Mutating a nanobody against a Bacillota nucleotidyltransferase domain protein

The target is a polymerase beta nucleotidyltransferase domain-containing protein from Bacillota.

Target sequence: MDLEKRRELEELAREYDLQLLILLGSYGTPDFQEEKSDIDLAFLSRKAISGNDKLKLLRDLGSFFQYCQIDLIDLGKASGLMKYEVALKGRLLYERKRSFFENYRLYCFRYYYDTRKFRLLKKEQFKEQLEVMKE

Starting nanobody, numbered sequentially along the chain: QVQLQESGGGLVQAGGSLRLSCAASGNTRSIIDMGWYRQAPGKEREFVAAIYSFGVTDYADSVKGRFTISRDNAKNTVYLQMNSLKPEDTAVYYCASNRGEYWGQGTQVTVSS

The two are predicted to dock like this:
């Protein structure tokens, strides 16, 4: 991303008080299908964005990417599974504070790991986990 | 459903300090962040500070260095330590979860000169 585009993104992020903007899915990979694929984005902001403000954000992101099919996910309202998917597969576009996304990822991995063990009702027979520890 | 209860507001002289508390109850597992917002008479509600469940904090420029947000996870309580208070900090302070999905009732902070 060139310097001018970086500046545009930062101005957009400031306008909407974004803390985090994360790219998901195939955009920028060989699997992205022009005219068919959505650009999937997850965001977090200082205040919840809804209604007309969300439509404005969607239009501004469409202008920034020069692409009309934008899917926009409010990370603060996303399911636990979606939060984990963003942490695992997301690519950072913008963070307001250094290491914001890294701290988010670490939290999601720890939380998901802890709840997974609990949900398995003491069936701790994940032989793969033991094999990974052996190396 | 999450319920938020603020406390700690009051009248204080400029240069003084106050500590606000916000206790959360109900379905607190859904909370990713807690924060403080304020509204002065005739003004829009503005962001003050937030603390995320992953430990990151964020502050409005007007309060950086004077206010500190902290969290006691065992009590599901967030604190706002307000130091070096100025008359322009006078407002109703609201606790919010998930950037305003749930709001408290507000607590008045008045800073006299």
């Amino acid at each position: 991303m060139d310097l001018e585009k970086r500046r545009e993104l930062e101005e957009l992020a400031r306008e909407y008080d974004l803390q985090l903007l994360i790219l998901l899915g195939s955009y920028g990979t060989p699997d992205f299908q022009e005219e068919k694929s959505d650009i999937d984005l997850a965001f977090l902001s200082r205040k919840a964005i809804s209604g007309n403000d969300k439509l404005k954000l969607l239009r501004d992101l469409g202008s920034f990417f020069q692409y009309c099919q934008i899917d926009l996910i409010d990370l603060g309202k996303a399911s636990g599974l979606m939060k984990y998917e963003v942490a695992l597969k997301g690519r950072l576009l913008y963070e307001r504070k250094r290491s914001f996304f890294e701290n988010y990822r670490l939290y999601c991995f720890r939380y998901y790991y802890d709840t997974r063990k609990f949900r398995l009702l003491k069936k701790e027979q994940f032989k793969e986990q033991l094999e990974v520890m052996k190396e | 459903q999450v319920q938020l209860q603020e406390s700690g507001g009051g009248l204080v002289q400029a240069g003084g300090s106050l500590r606000l508390s916000c206790a959360a109850s109900g379905n607190t597992r859904s909370i990713i962040d807690m924060g403080w917002y304020r509204q002065a008479p005739g003004k829009e509600r503005e962001f003050v500070a937030a603390i995320y469940s992953f430990g990151v904090t964020d502050y409005a420029d007007s309060v950086k260095g004077r206010f500190t947000i902290s969290r006691d996870n065992a009590k599901n309580t967030v604190y706002l330590q307000m130091n070096s208070l100025k008359p322009e900090d006078t407002a109703v302070y609201y606790c919010a979860s998930n950037r305003g999905e749930y709001w408290g009732q507000g607590t008045q902070v008045t800073v006299s000169s």

All structures and effects described here were computed, and none was measured.

The first mutant was Phe54Pro, in the nanobody's CDR2, where the phenylalanine lay against the target's helical residues Phe100, Asn103, Tyr104 and Tyr107. Predicted affinity fell sharply from the baseline, at this point the starting design. The mutant could not be placed reliably on the target. Proline removes the aromatic ring and constrains the backbone, and either change could have been responsible.

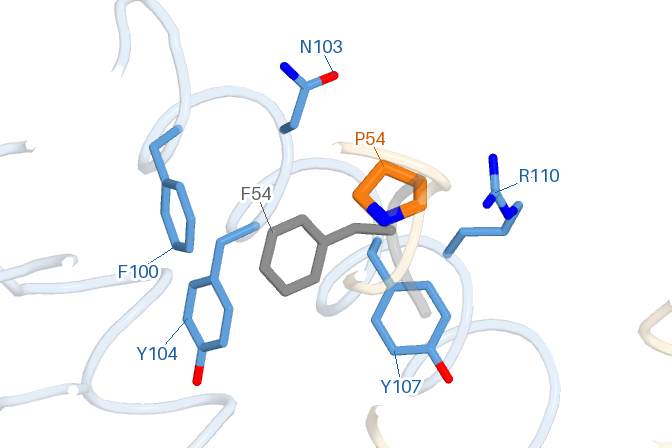
Phe54Pro overlaid on the baseline pose near target Phe100, Asn103, Tyr104 and Tyr107, with the old side chain gray, the new one orange and target residues blue. Each close-up shows one of several predicted models, with close polar atoms joined by dashes; only those that persist from model to model count as bonds in the text.

Phe54Gln put a flexible amide in place of the same ring. Computed binding went far down, again without a dependable pose. Glutamine is much easier on the backbone than proline, so this largely aromatic patch probably needs the ring itself.

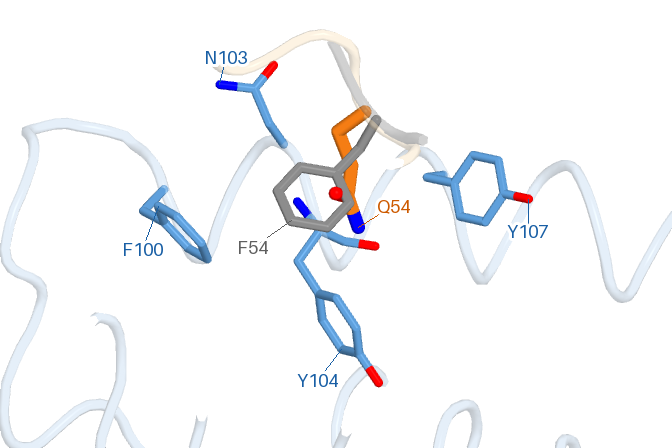
Phe54Gln overlaid on the baseline pose beside target Phe100, Asn103, Tyr104 and Tyr107.

Arg99Tyr changed a CDR3 residue that lay along target Leu44 to Lys47, hydrogen-bonded to Ser45 and the Ala48 backbone, and formed a salt bridge with Asp74. The mutant scored about level with the baseline and was not kept. The nanobody shifted, bringing the tyrosine against target Leu44, Phe100, Tyr104 and Tyr107, with hydrogen bonds to Asn103 and the Tyr104 backbone. These contacts may have offset the lost ones.

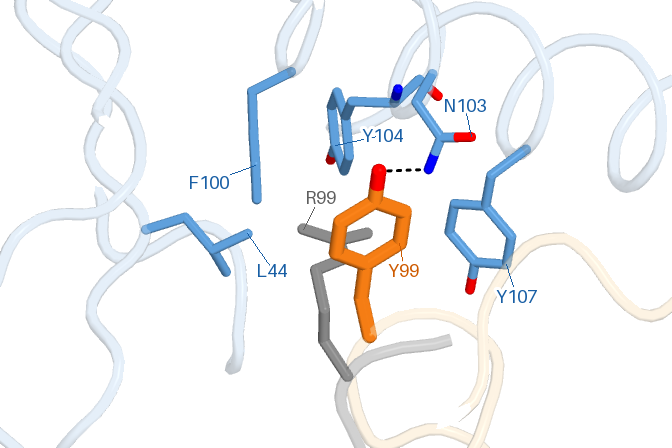
Arg99Tyr near target Leu44, Phe100, Asn103, Tyr104 and Tyr107, with the old binder overlaid on the new pose.

Tyr59Glu replaced a CDR2 tyrosine that only grazed target Arg46. Predicted affinity rose, and this mutant became the baseline. The glutamate made just light contact with target Arg46 and Lys97, too little to explain the gain, although a negative charge plausibly suits these positive neighbors.

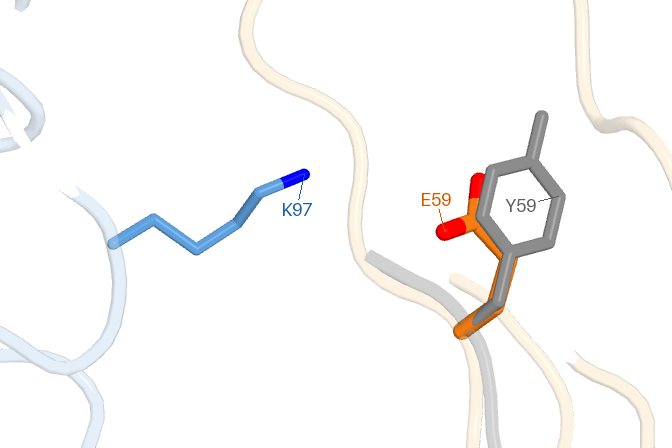
Tyr59Glu beside target Lys97.

Tyr52Phe removed the hydroxyl from a CDR2 residue that hydrogen-bonded to target Gln19 and rested on Leu44 and Phe100. Computed binding hardly moved, and the tyrosine stayed. The phenylalanine sat against target Gln19 and Phe100. Nanobody Thr57 and Glu59 gained a hydrogen bond and a salt bridge, respectively, to target Lys97, while nanobody Tyr37 and Arg99 lost some packing. The hydroxyl appeared dispensable.

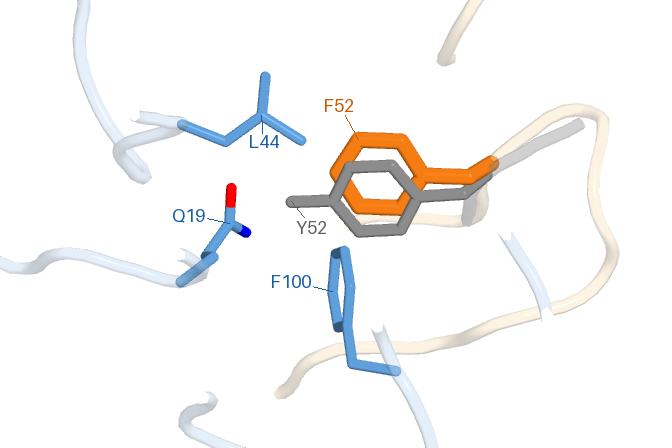
Tyr52Phe among target Gln19, Leu44 and Phe100.

Ile32Trp enlarged a CDR1 residue that touched target Lys83 and Tyr104. It came out ahead in the prediction, making Ile32Trp/Tyr59Glu the baseline. Tryptophan kept those partners and also reached target Leu44 and Gly76, suggesting that its broad ring filled space isoleucine had left open. The bonds from nanobody Thr57 and Glu59 to target Lys97 appeared here too.

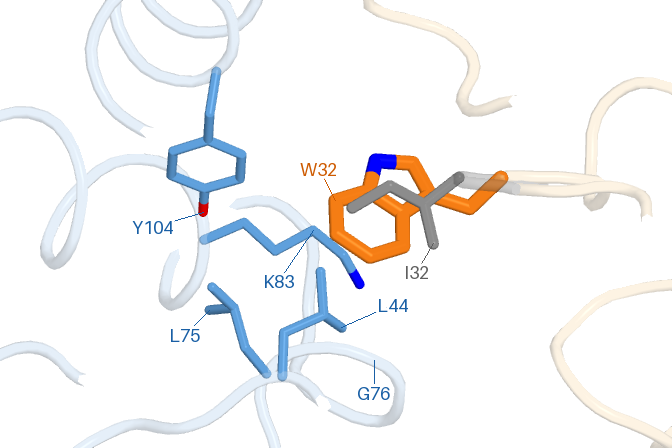
Ile32Trp among target Leu44, Gly76, Lys83 and Tyr104.

Asp58Gln neutralized a CDR2 residue that hydrogen-bonded to target Gln19 and formed a salt bridge with Arg46. It scored far below the baseline. Glutamine still bonded to target Gln19, but the salt bridge was gone, as were the hydrogen bonds from nanobody Tyr52 to Gln19 and from the Thr57 side chain to Lys97. The short, charged aspartate likely both paired with the arginine and helped position its loop.

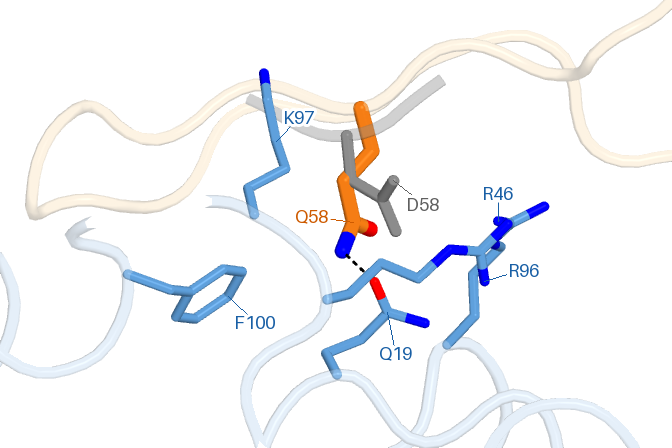
Asp58Gln near target Gln19, Arg46 and Lys97.

Tyr52Thr put a small, branched side chain where the tyrosine contacted target Gln19, Leu44 and Phe100. This was predicted to impair binding severely, and no reliable complex emerged. Given that phenylalanine had been tolerated, the missing ring was the likely cause.

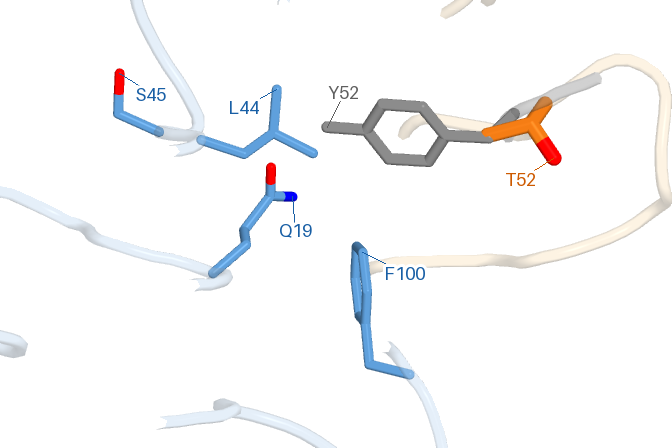
Tyr52Thr overlaid on the baseline pose near target Gln19, Leu44 and Phe100.

Arg99Gly removed the side chain that now bonded to target Ser45, lay against Arg46 and Ala48, and paired with Asp74. The mutant came out behind in the prediction. Glycine made only a backbone hydrogen bond to target Ala48, and nanobody Thr57 and Glu59 lost their side-chain bonds to Lys97. Unlike tyrosine, glycine presumably offered little to replace the arginine's contacts.

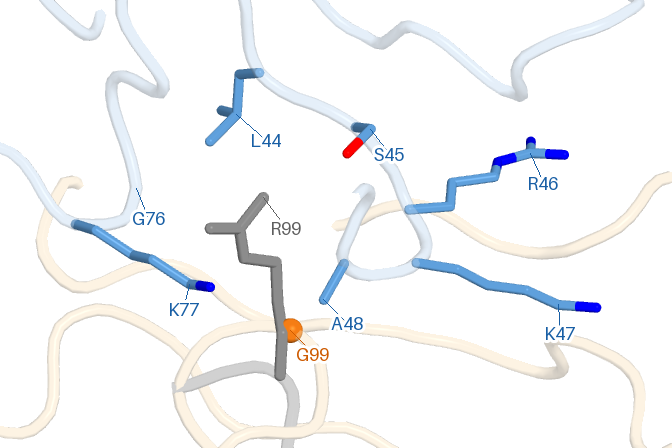
Arg99Gly beside target Ser45, Arg46, Lys47 and Ala48.

Val56Tyr introduced a large ring at a CDR2 position resting on target Phe100 and Asn103. Predicted affinity dropped steeply. The tyrosine kept those partners, touched target Lys97 and hydrogen-bonded to the Arg98 backbone, but the side-chain bonds from nanobody Thr57 and Glu59 to Lys97 disappeared. Its bulk may have disturbed the loop's fit, outweighing the added contacts.

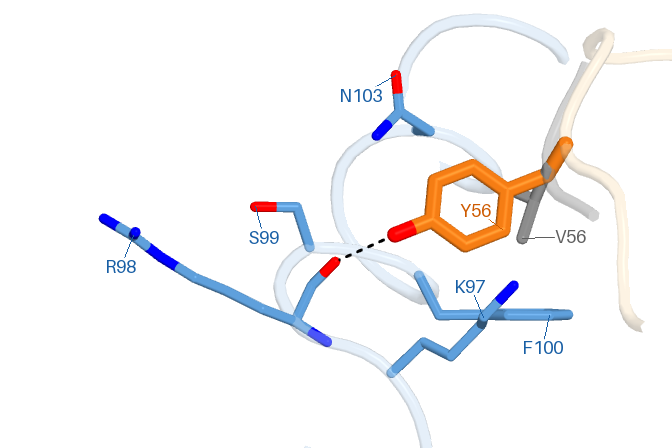
Val56Tyr near target Lys97, Arg98, Phe100 and Asn103.

Phe54Leu placed an aliphatic side chain where the ring met target Phe100, Asn103, Tyr104 and Tyr107. Computed binding went down a long way, and the pose became uncertain. Hydrophobicity alone was apparently insufficient, perhaps because leucine lacks a flat aromatic face.

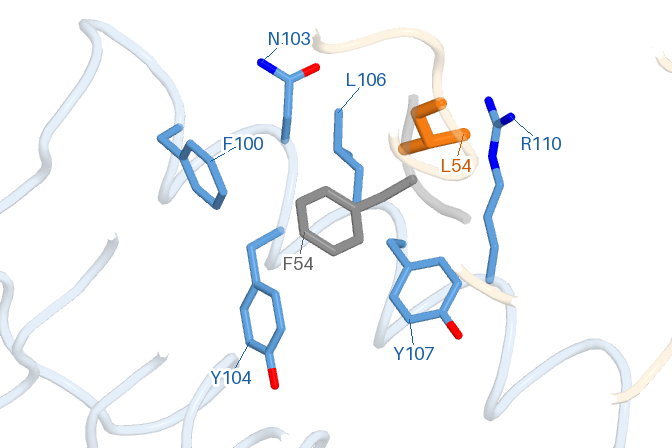
Phe54Leu near target Phe100, Asn103, Tyr104 and Tyr107.

Phe54Tyr added only a hydroxyl to the ring in that patch. The mutant scored far below the baseline and had no trustworthy pose, so even an aromatic ring was not enough. The site may leave no room for a hydroxyl, or bury it without a partner, though no contacts were available to settle this.

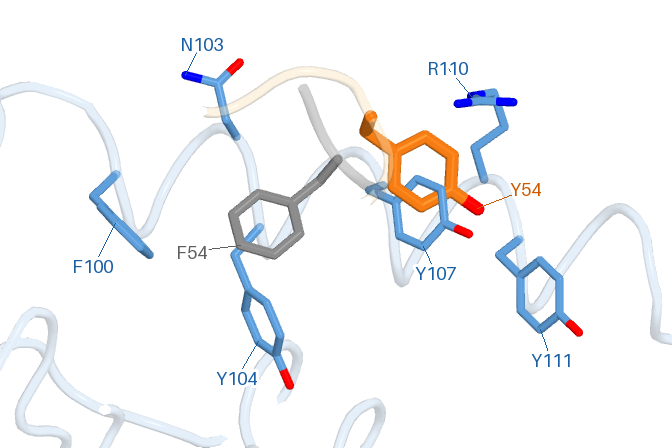
Phe54Tyr overlaid on the baseline pose near target Phe100, Asn103, Tyr104 and Tyr107.

Tyr52Arg exchanged the ring lying on target Gln19, Leu44 and Phe100 for a long, positive side chain. Predicted affinity fell heavily, with no credible placement of the nanobody. As with threonine, lost aromatic packing probably mattered, and the charge may have been unwelcome on this partly hydrophobic surface.

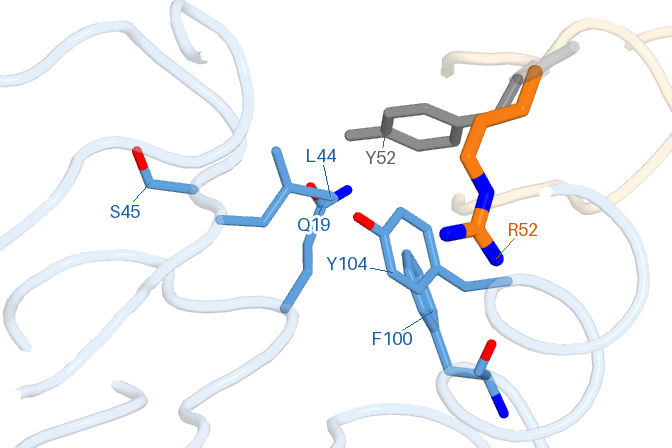
Tyr52Arg overlaid on the baseline pose near target Gln19, Leu44 and Phe100.

Trp32Leu shrank the residue spanning target Leu44, Gly76, Lys83 and Tyr104. Computed binding went down. Leucine merely brushed the first three and lost Tyr104, and the salt bridge from nanobody Glu59 to target Lys97 broke. Together with the isoleucine comparison, this suggested that the site rewards tryptophan's size.

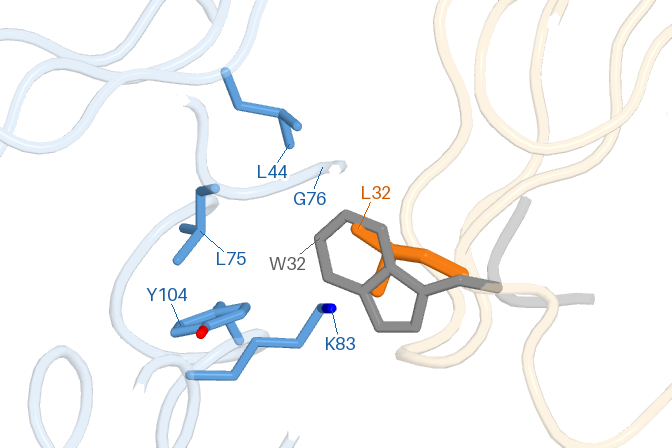
Trp32Leu among target Leu44, Gly76, Lys83 and Tyr104.

Tyr52Phe was then made in the Ile32Trp/Tyr59Glu baseline, where the tyrosine still hydrogen-bonded to target Gln19 and touched Leu44 and Phe100. It was predicted to improve binding and was carried forward. Phenylalanine again sat against target Gln19 and Phe100, so its contacts did not explain the gain. The earlier, neutral attempt differed only in having isoleucine at nanobody position 32, suggesting that the benefit depended on Trp32.

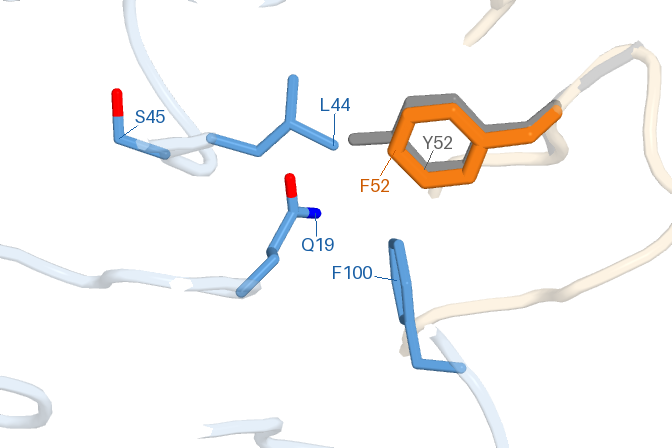
Tyr52Phe in the Trp32 background, near target Gln19, Leu44 and Phe100.

Thr57Glu altered a CDR2 residue that hydrogen-bonded to target Lys97 through both backbone and side chain. Predicted affinity was essentially unchanged, and threonine was retained. The glutamate made only glancing contact with the lysine. General charge attraction may have compensated for the lost bonds.

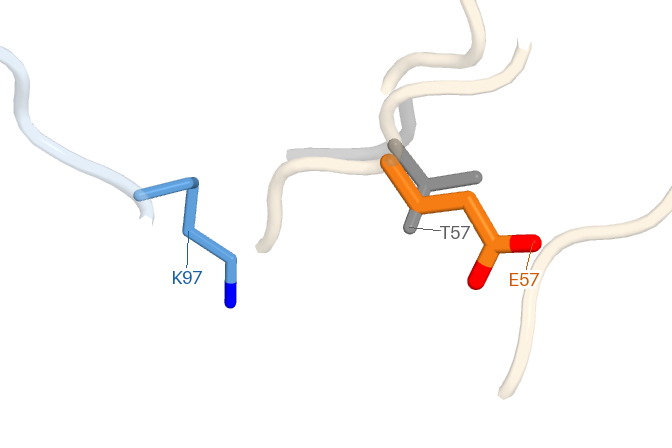
Thr57Glu beside target Lys97.

The best design was Ile32Trp/Tyr52Phe/Tyr59Glu, which scored far above the starting nanobody and had a confidently predicted interface.

Final sequence: QVQLQESGGGLVQAGGSLRLSCAASGNTRSIWDMGWYRQAPGKEREFVAAIFSFGVTDEADSVKGRFTISRDNAKNTVYLQMNSLKPEDTAVYYCASNRGEYWGQGTQVTVSS

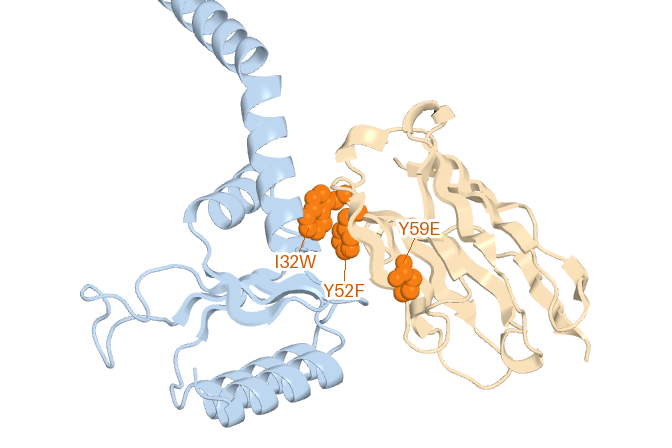
The final complex, with the target pale blue, the nanobody pale orange and the side chains of Trp32, Phe52 and Glu59 as orange spheres.

The predictions favor a binder that covers the target's aromatic patch with closely fitting rings. Nanobody position 54, against target Phe100, Asn103, Tyr104 and Tyr107, accepted only phenylalanine among the residues tried. Position 52 needed a ring against target Gln19 and Phe100, preferably phenylalanine once Trp32 was present. Position 32 did best with tryptophan against target Lys83 and Tyr104, whereas position 56 preferred compact valine to tyrosine.

Around those rings, the predictions favor complementary charges: nanobody Asp58 with target Arg46, Glu59 with Lys97, and Arg99 with Asp74. Tyrosine at nanobody position 99 and glutamate at 57 were tolerated without gain. The changes to avoid are replacing Phe54, removing the ring at 52, shrinking Trp32, adding bulk at 56, neutralizing Asp58 and stripping the side chain from position 99.